Interviewer: What is the target?

Designer: A Cellulomonas protein containing a peptidase M15B domain. The binder is a 93-residue minibinder.

Interviewer: Here are the sequences.

Target: MPTADGDGSNGHMPASAMCQVPWGTDQLGFAQYLRCDAADALTALNEAFRAQFGASLDMDLTYRSYDDQVAMKQAFGGLAAAPGTSSHGLGTALDVQEWPETYGFGTARYDWLVANGPTYGWYAPARVRQGQPYEEYWHFEYGPGRTS

Starting binder: SLADELEKMSFSELVEVLKANEGKGNLTADDFSVLGRRFLENVDTEPVELLAEFAKLFMKQASKKFGIKYPTNFESDERAVIYLKAFLMKVSR

Predicted starting complex, target first:
């Protein structure tokens, strides 16, 4: 959850900079937050996605608070990333559902998101592309003016 | 320690450890950390049925031990495996 007194560092995003994604919840039914410009851009992308596929993006993870990062570190120790270093800690990252038959590499949805997301400032980072050590077909990041 | 023994086991033996501890709550955070890493190391090379059995047992026991929420049902063995893989990757990133 964003907090009123967050300072904008990783996992400490202030509630005033964060907007709820209106069409979805994560796989566990929790509300999803993004930095408001990222949320607005995703909303526009989702309208185009709905026009193409007849349904909204199937959302999973967006924002991971510092407290959530600490809890994961406590539960999983050396397996967990250091708190304050999550790629989801700034409200500019999105995981769609991890359904290989729907969003996996080479699916119509994945190919469309890679091709069309950049118009809205949403990119699949090079590090998560197919064949990379960190390949994650579900992971996209917001950054206006990015090339990948 | 059990964590030290988990480092040496075959993947099928790791599944047997999870089965033997079902309902007992004896696995520690160190044990879950090793089990998670061993899952990720083996996720591309083990049979999907064995991976799914691991994933379901792991998630249920980690949830009970640490209060971590997870889906209680999966549409397929493949979905259970992918969920745990993604969960553990997200923990590390």
């Amino acid at each position: 959850m964003p907090t009123a007194d967050g300072d904008g560092s990783n996992g400490h995003m202030p509630a005033s900079a964060m907007c709820q994604v209106p069409w979805g919840t994560d796989q566990l039914g929790f509300a999803q937050y993004l930095r408001c410009d990222a949320a607005d851009a995703l909303t526009a992308l989702n309208e185009a996605f709905r026009a193409q596929f007849g349904a909204s993006l199937d959302m999973d993870l967006t924002y991971r608070s510092y407290d959530d990062q600490v809890a994961m570190k406590q539960a999983f120790g050396g397996l967990a990333a250091a708190p304050g270093t999550s790629s989801h800690g700034l409200g500019t990252a999105l995981d769609v559902q991890e359904w290989p038959e729907t969003y996996g590499f080479g699916t119509a949805r994945y190919d469309w998101l890679v091709a069309n997301g950049p118009t809205y400032g949403w990119y699949a980072p090079a590090r998560v592309r197919q064949g990379q050590p960190y390949e994650e077909y579900w992971h996209f990041e917001y950054g206006p003016g990015r090339t990948s | 320690s059990l964590a030290d023994e988990l480092e040496k086991m075959s993947f099928s033996e790791l599944v047997e450890v999870l089965k033997a501890n079902e309902g007992k709550g004896n696995l520690t955070a160190d044990d879950f950390s090793v089990l998670g890493r061993r899952f990720l190391e083996n996720v591309d090379t083990e049979p999907v049925e064995l991976l799914a059995e691991f994933a379901k047992l792991f998630m249920k026991q980690a949830s009970k031990k640490f209060g971590i929420k997870y889906p209680t049902n999966f549409e397929s063995d493949e979905r259970a495996v992918i969920y745990l893989k993604a969960f553990l990757m997200k923990v590390s990133r």

Where do they meet?

Designer: The target offers a hydrophobic patch around Met72 and Phe76, loops bearing Leu28, Trp99 and Trp138, and the acidic Asp60, Asp95 and Glu98. The binder's last helix supplies many of the contacts. Every structure and outcome here is computed rather than measured.

Interviewer: By your best estimate, does Pro71Leu in the binder strengthen, weaken or preserve binding?

Designer: It strengthens it greatly, by this estimate, and this mutant becomes the reference, the design to beat. Like proline, leucine rests against target Gln27 and Leu28, but its longer side chain may fit them better. Binder Ala62 also gains contact with target Phe76.

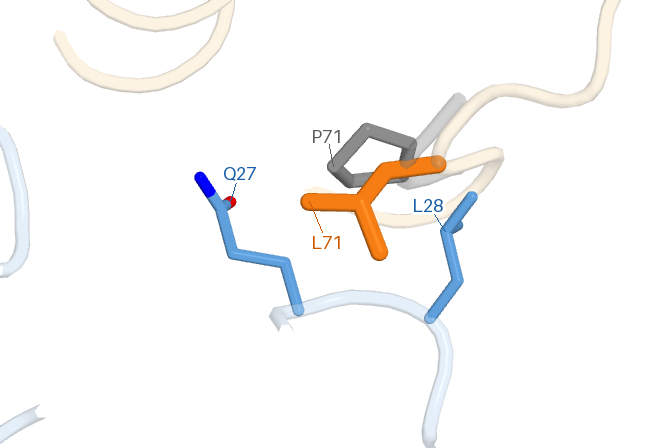
Pro71Leu beside target Gln27 and Leu28, with the old side chain gray, the new one orange and target residues blue. Only one of the repeated predictions is pictured each time, with dashes for its possible hydrogen bonds; only those that persist from model to model count as bonds in the text.

Interviewer: Ala86Ser with Arg93His would impair recognition. True?

Designer: True, predicted recognition is severely impaired, so both are dropped. Binder Ser86 still meets target Glu98, while His93 gives up arginine's salt bridge to target Glu136 and its packing against Tyr134. Either substitution could be responsible.

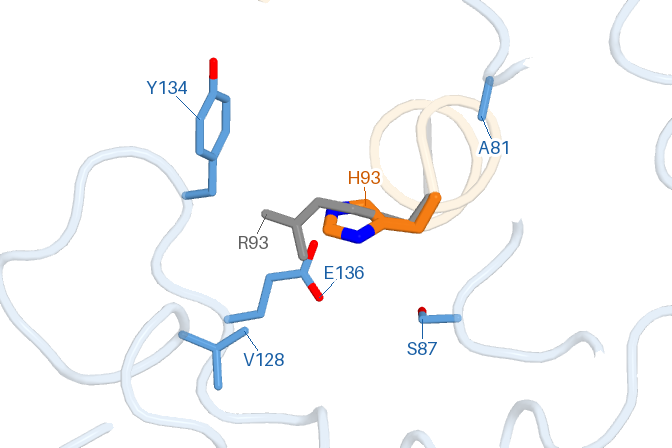
Arg93His near target Ser87, Tyr134 and Glu136.

Interviewer: With Ile82Ala and Lys90Glu, would the complex be more or less stable?

Designer: About equally stable in the model, so the reference stays. Binder Ala82 still touches target Glu98 and Pro100. Lys90's salt bridges to target Asp60, Asp95 and Glu98 disappear, but glutamate pairs with target Arg64, which may compensate.

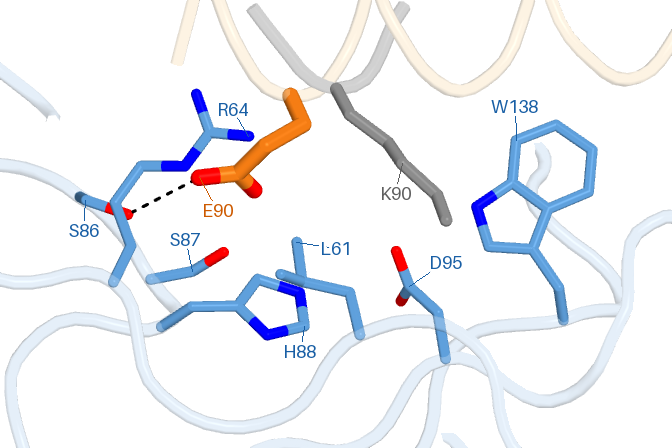
Lys90Glu among target Arg64, His88 and Asp95.

Interviewer: Does Val91Ile with Arg93His enhance binding?

Designer: Yes, predicted binding improves, and this is the new reference. Binder Ile91 keeps valine's contacts with target Met72, Phe76 and Ala80, perhaps filling that patch more fully. His93 loses the salt bridge but retains backbone hydrogen bonds to target Ser86 and Ser87. The pair doesn't reveal which substitution helps.

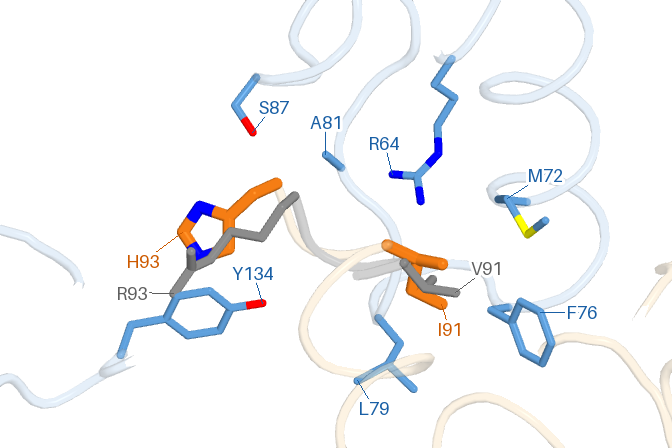
Val91Ile and Arg93His with target Met72, Phe76, Ser87 and Tyr134.

Interviewer: Would Arg37Ile with Tyr70Phe be a gain or a loss?

Designer: Neither, as predicted, so the reference holds. Binder Ile37 packs against target Leu79, which arginine only grazes, but Ile91 loses target Ala80. Position 70 merely brushes target Leu28 with either ring.

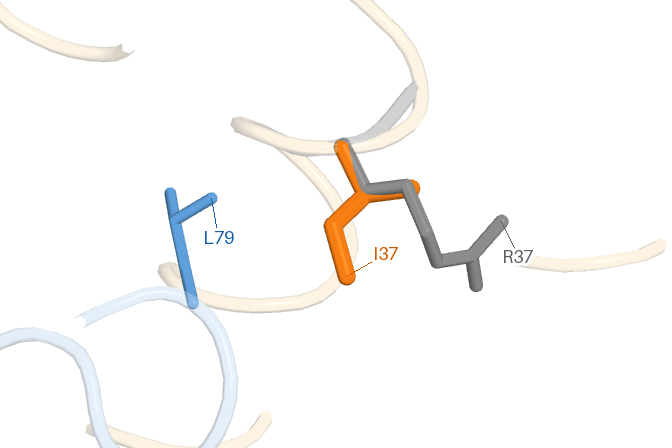
Arg37Ile beside target Leu79.

Interviewer: What is your estimate for Ala29Gly?

Designer: It weakens predicted binding and is discarded. Alanine's methyl group rests on target Ala75, which glycine hardly reaches. Glycine may also loosen the binder's helix.

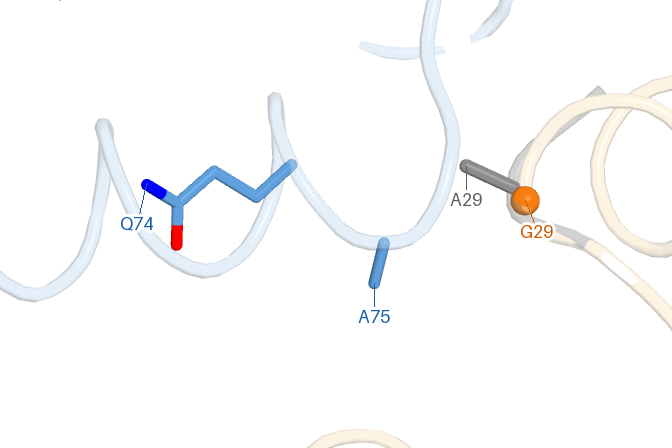
Ala29Gly beside target Gln74 and Ala75.

Interviewer: Ala86Ser alone would impair recognition. True?

Designer: True, and severely, in the prediction, so alanine stays. Both side chains meet target Glu98 and Trp138, but binder Ile68 and Lys90 lose some packing. A hydroxyl may be awkward to bury here, and this could account for the earlier loss when it accompanied Arg93His.

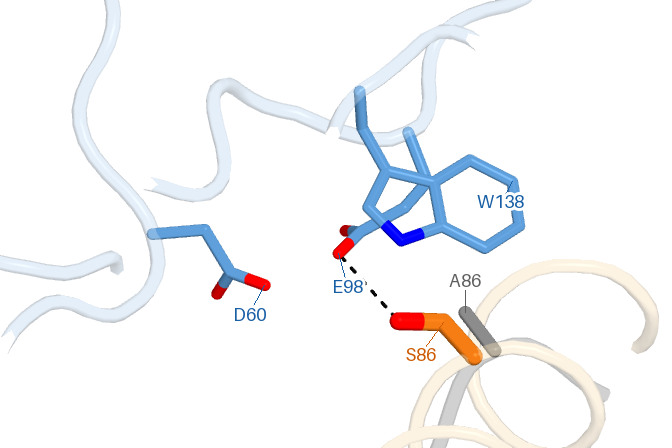
Ala86Ser near target Asp60, Glu98 and Trp138.

Interviewer: Would Ala29Gly with Ala62Val make the complex more or less stable?

Designer: Less stable, as modelled, so neither is kept. Glycine again has little hold on target Ala75. Binder Val62 touches target Phe76 just as alanine does, and brings no evident rescue.

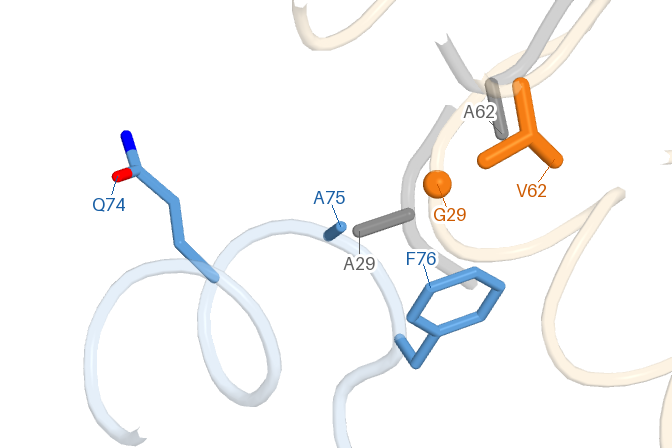
Ala29Gly and Ala62Val near target Ala75 and Phe76.

Interviewer: Does Arg37His enhance binding?

Designer: No, predicted binding is essentially unaltered, and the reference stands. Histidine makes fuller contact with target Leu79 than arginine does, but that contact alone seems to be worth little.

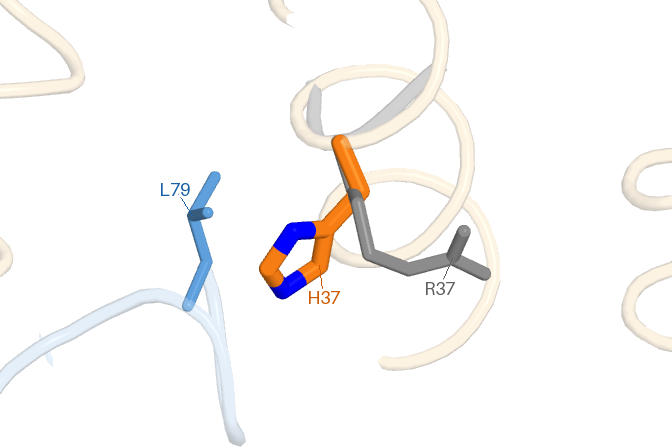
Arg37His beside target Leu79.

Interviewer: Is Ala29Phe with Lys69Val a gain or a loss?

Designer: A large predicted loss, and both are dropped. The model can no longer place the binder reliably, so there are no new contacts to interpret. Phenylalanine might crowd target Ala75, or valine might miss lysine's contact with target Phe30.

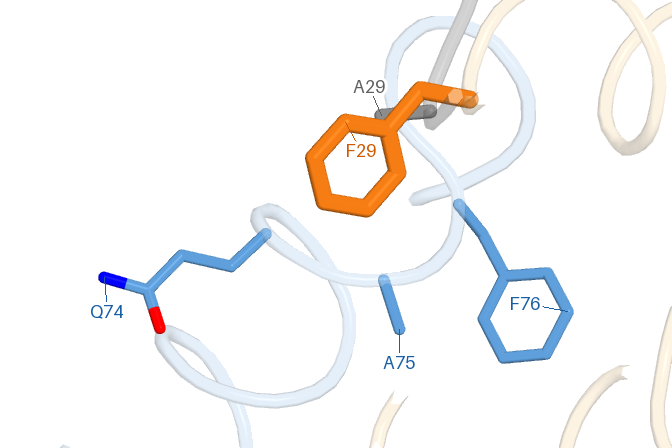
Ala29Phe with target Gln74, Ala75 and Phe76.

Interviewer: Does Arg37Ile with Phe58Gln strengthen, weaken or preserve binding?

Designer: It strengthens it, by this estimate, giving a new reference. Binder Ile37 settles against target Leu79, while Gln58 largely lets go of target Phe76. Elsewhere, binder Ser33 gains a hydrogen bond to the backbone of target Gly78, and binder Leu71 and Ile82 reach target Trp99. Removing the ring may let the binder seat differently.

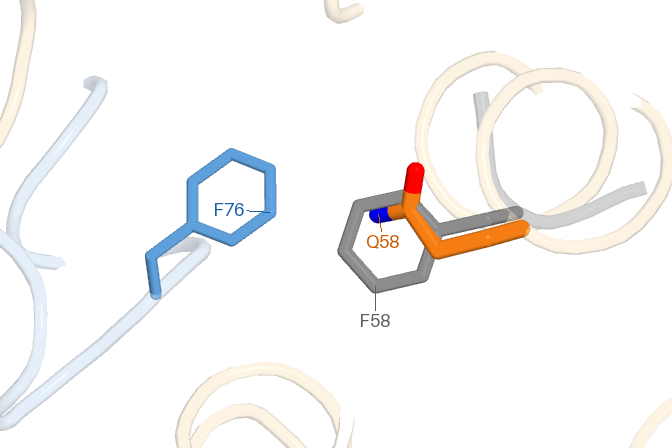
Phe58Gln beside target Phe76.

Interviewer: Reverting with His93Arg would impair recognition. True?

Designer: Not true; predicted recognition stays steady, and histidine remains. Arginine regains the salt bridge to target Glu136 and contact with Tyr134, and both residues hydrogen-bond to target Ser87 through their backbone. The side chain seems to matter little, which suggests Val91Ile drives the earlier paired gain.

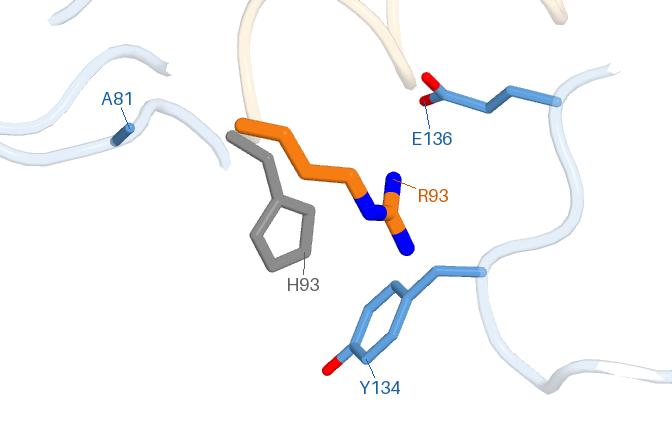
His93Arg near target Tyr134 and Glu136.

Interviewer: Would Gln58Phe leave the complex more or less stable?

Designer: Less stable, by prediction, so glutamine stays. The ring returns to target Phe76, but binder Ser33 loses its bond to target Gly78, and binder Leu71 and Ile82 leave target Trp99. This isolates a benefit from Gln58, and suggests that a good local contact can cost better ones elsewhere.

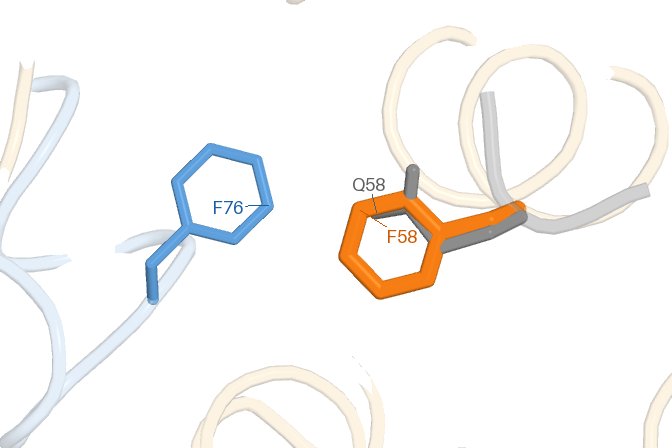
Gln58Phe beside target Phe76.

Interviewer: Does Ala29Ser with Ile82Val enhance binding?

Designer: No, computed binding is about the same, so the reference is unchanged. Binder Ser29 still contacts target Ala75, and Val82 still meets target Trp99 and Pro100. These modest changes in size apparently preserve the fit.

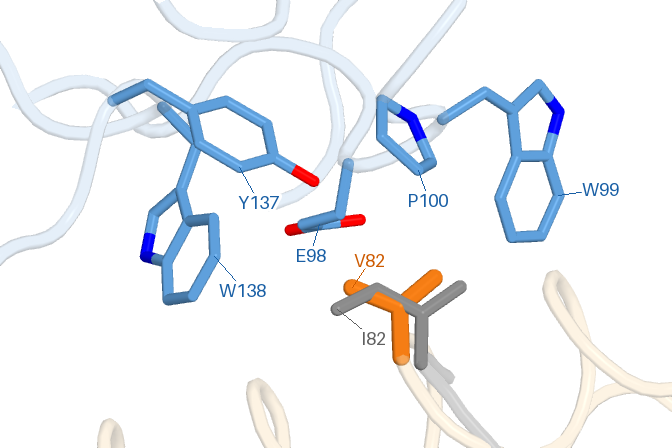
Ile82Val near target Trp99 and Pro100.

Interviewer: Would Leu71Trp with Ile82Arg be a gain or a loss?

Designer: A heavy loss in the model, so neither is adopted. Binder Trp71 keeps target Gln27 and Leu28, and Arg82 keeps target Pro100, but both lose Trp99, as does binder Tyr83. Added bulk or charge may disrupt that cluster, though I can't separate the substitutions.

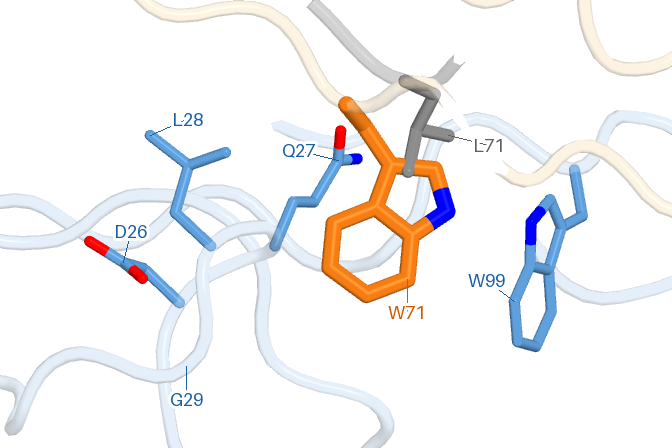
Leu71Trp among target Gln27, Leu28 and Trp99.

Interviewer: And your estimate for Ser92Phe?

Designer: It weakens predicted binding sharply, so serine stays. Serine lightly touches the target loop from Leu79 to Ala81, whereas phenylalanine lies against target Tyr134. Binder Leu88 loses target Leu79, and binder Ser33 and Ile91 lose hydrogen bonds, suggesting that the ring displaces the binder.

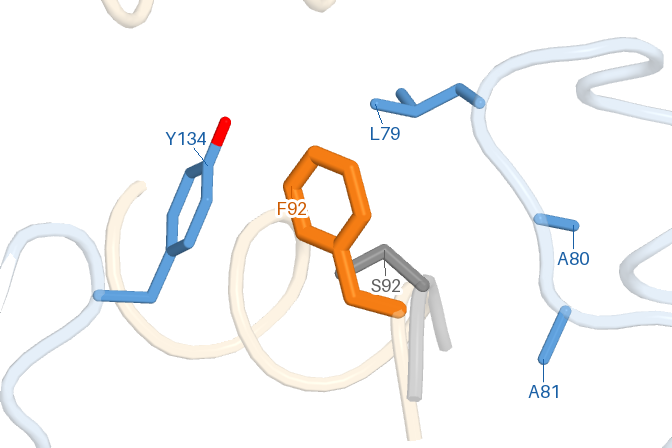
Ser92Phe near target Leu79, Ala80, Ala81 and Tyr134.

Interviewer: Ile68Lys with Tyr83Lys would impair recognition. True?

Designer: True, predicted recognition suffers badly, and both are discarded. Binder Lys68 trades packing on target Met72, Ala75 and Phe76 for a salt bridge to target Asp68. Binder Lys83 leaves target Trp99 for Asp60 and Glu98. The pose shifts, and the new charge pairs apparently cannot replace the hydrophobic contacts.

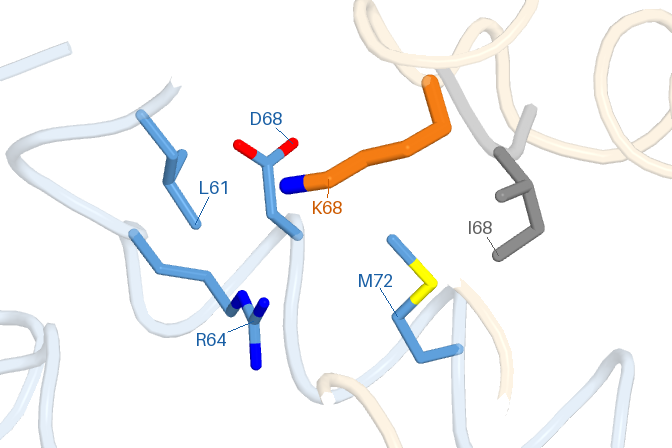
Ile68Lys near target Asp68 and Met72, with the old binder laid onto the new pose.

Interviewer: With Arg79Ala, is the complex more or less stable?

Designer: Less stable, as computed, so arginine stays. Binder Arg79 lies against target Trp99 and forms a salt bridge with Glu101; alanine does neither. Binder Leu71, Ile82 and Tyr83 also lose target Trp99, so arginine may hold that cluster in place.

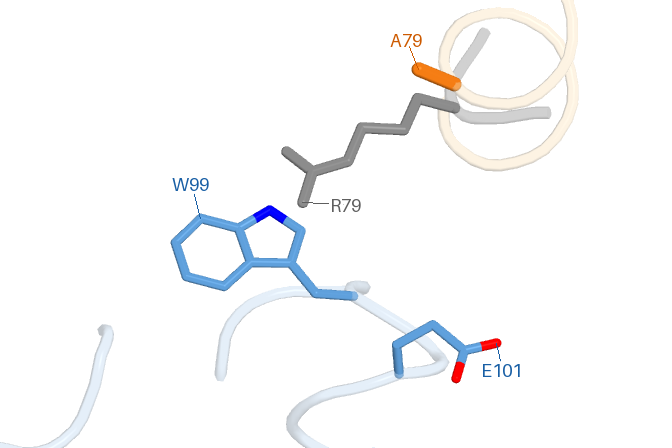
Arg79Ala near target Trp99 and Glu101.

Interviewer: Which design is best overall?

Designer: The one carrying Arg37Ile, Phe58Gln, Pro71Leu, Val91Ile and Arg93His. It is predicted to bind far better than the start, with a confidently modelled interface.

Final binder: SLADELEKMSFSELVEVLKANEGKGNLTADDFSVLGIRFLENVDTEPVELLAEFAKLQMKQASKKFGIKYLTNFESDERAVIYLKAFLMKISH

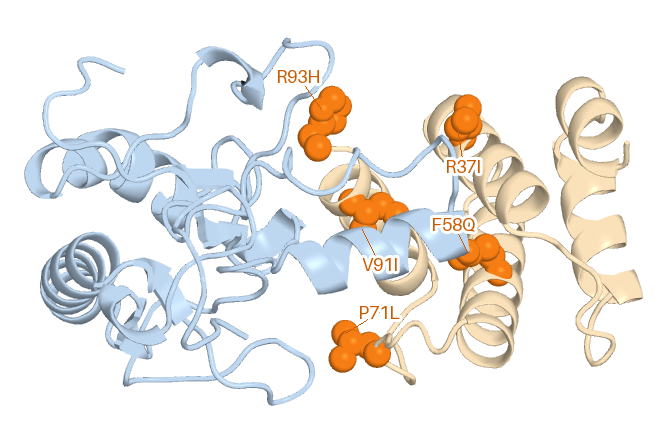
The whole final complex, with the target pale blue, the binder pale orange and side chains that differ from the start as orange spheres.

Interviewer: What does this target want from a binder?

Designer: The predictions favor hydrophobic coverage of two areas. Binder Ile68, Phe87 and Ile91 cover target Met72 and Phe76, while binder Leu71, Ile82 and Tyr83 gather around target Trp99, supported by Arg79 and its salt bridge. They also favor small side chains at binder positions 29, 86 and 92, specifically alanine at 86, and glutamine over phenylalanine at 58. Positions 37 and 93 appear tolerant, and 90 accepts a charge reversal, at least alongside Ala82.

They disfavor glycine at 29, serine at 86, phenylalanine at 92 and alanine at 79. On evidence from paired substitutions only, they also argue against adding bulk or charge around target Trp99, or trading hydrophobic packing for salt bridges.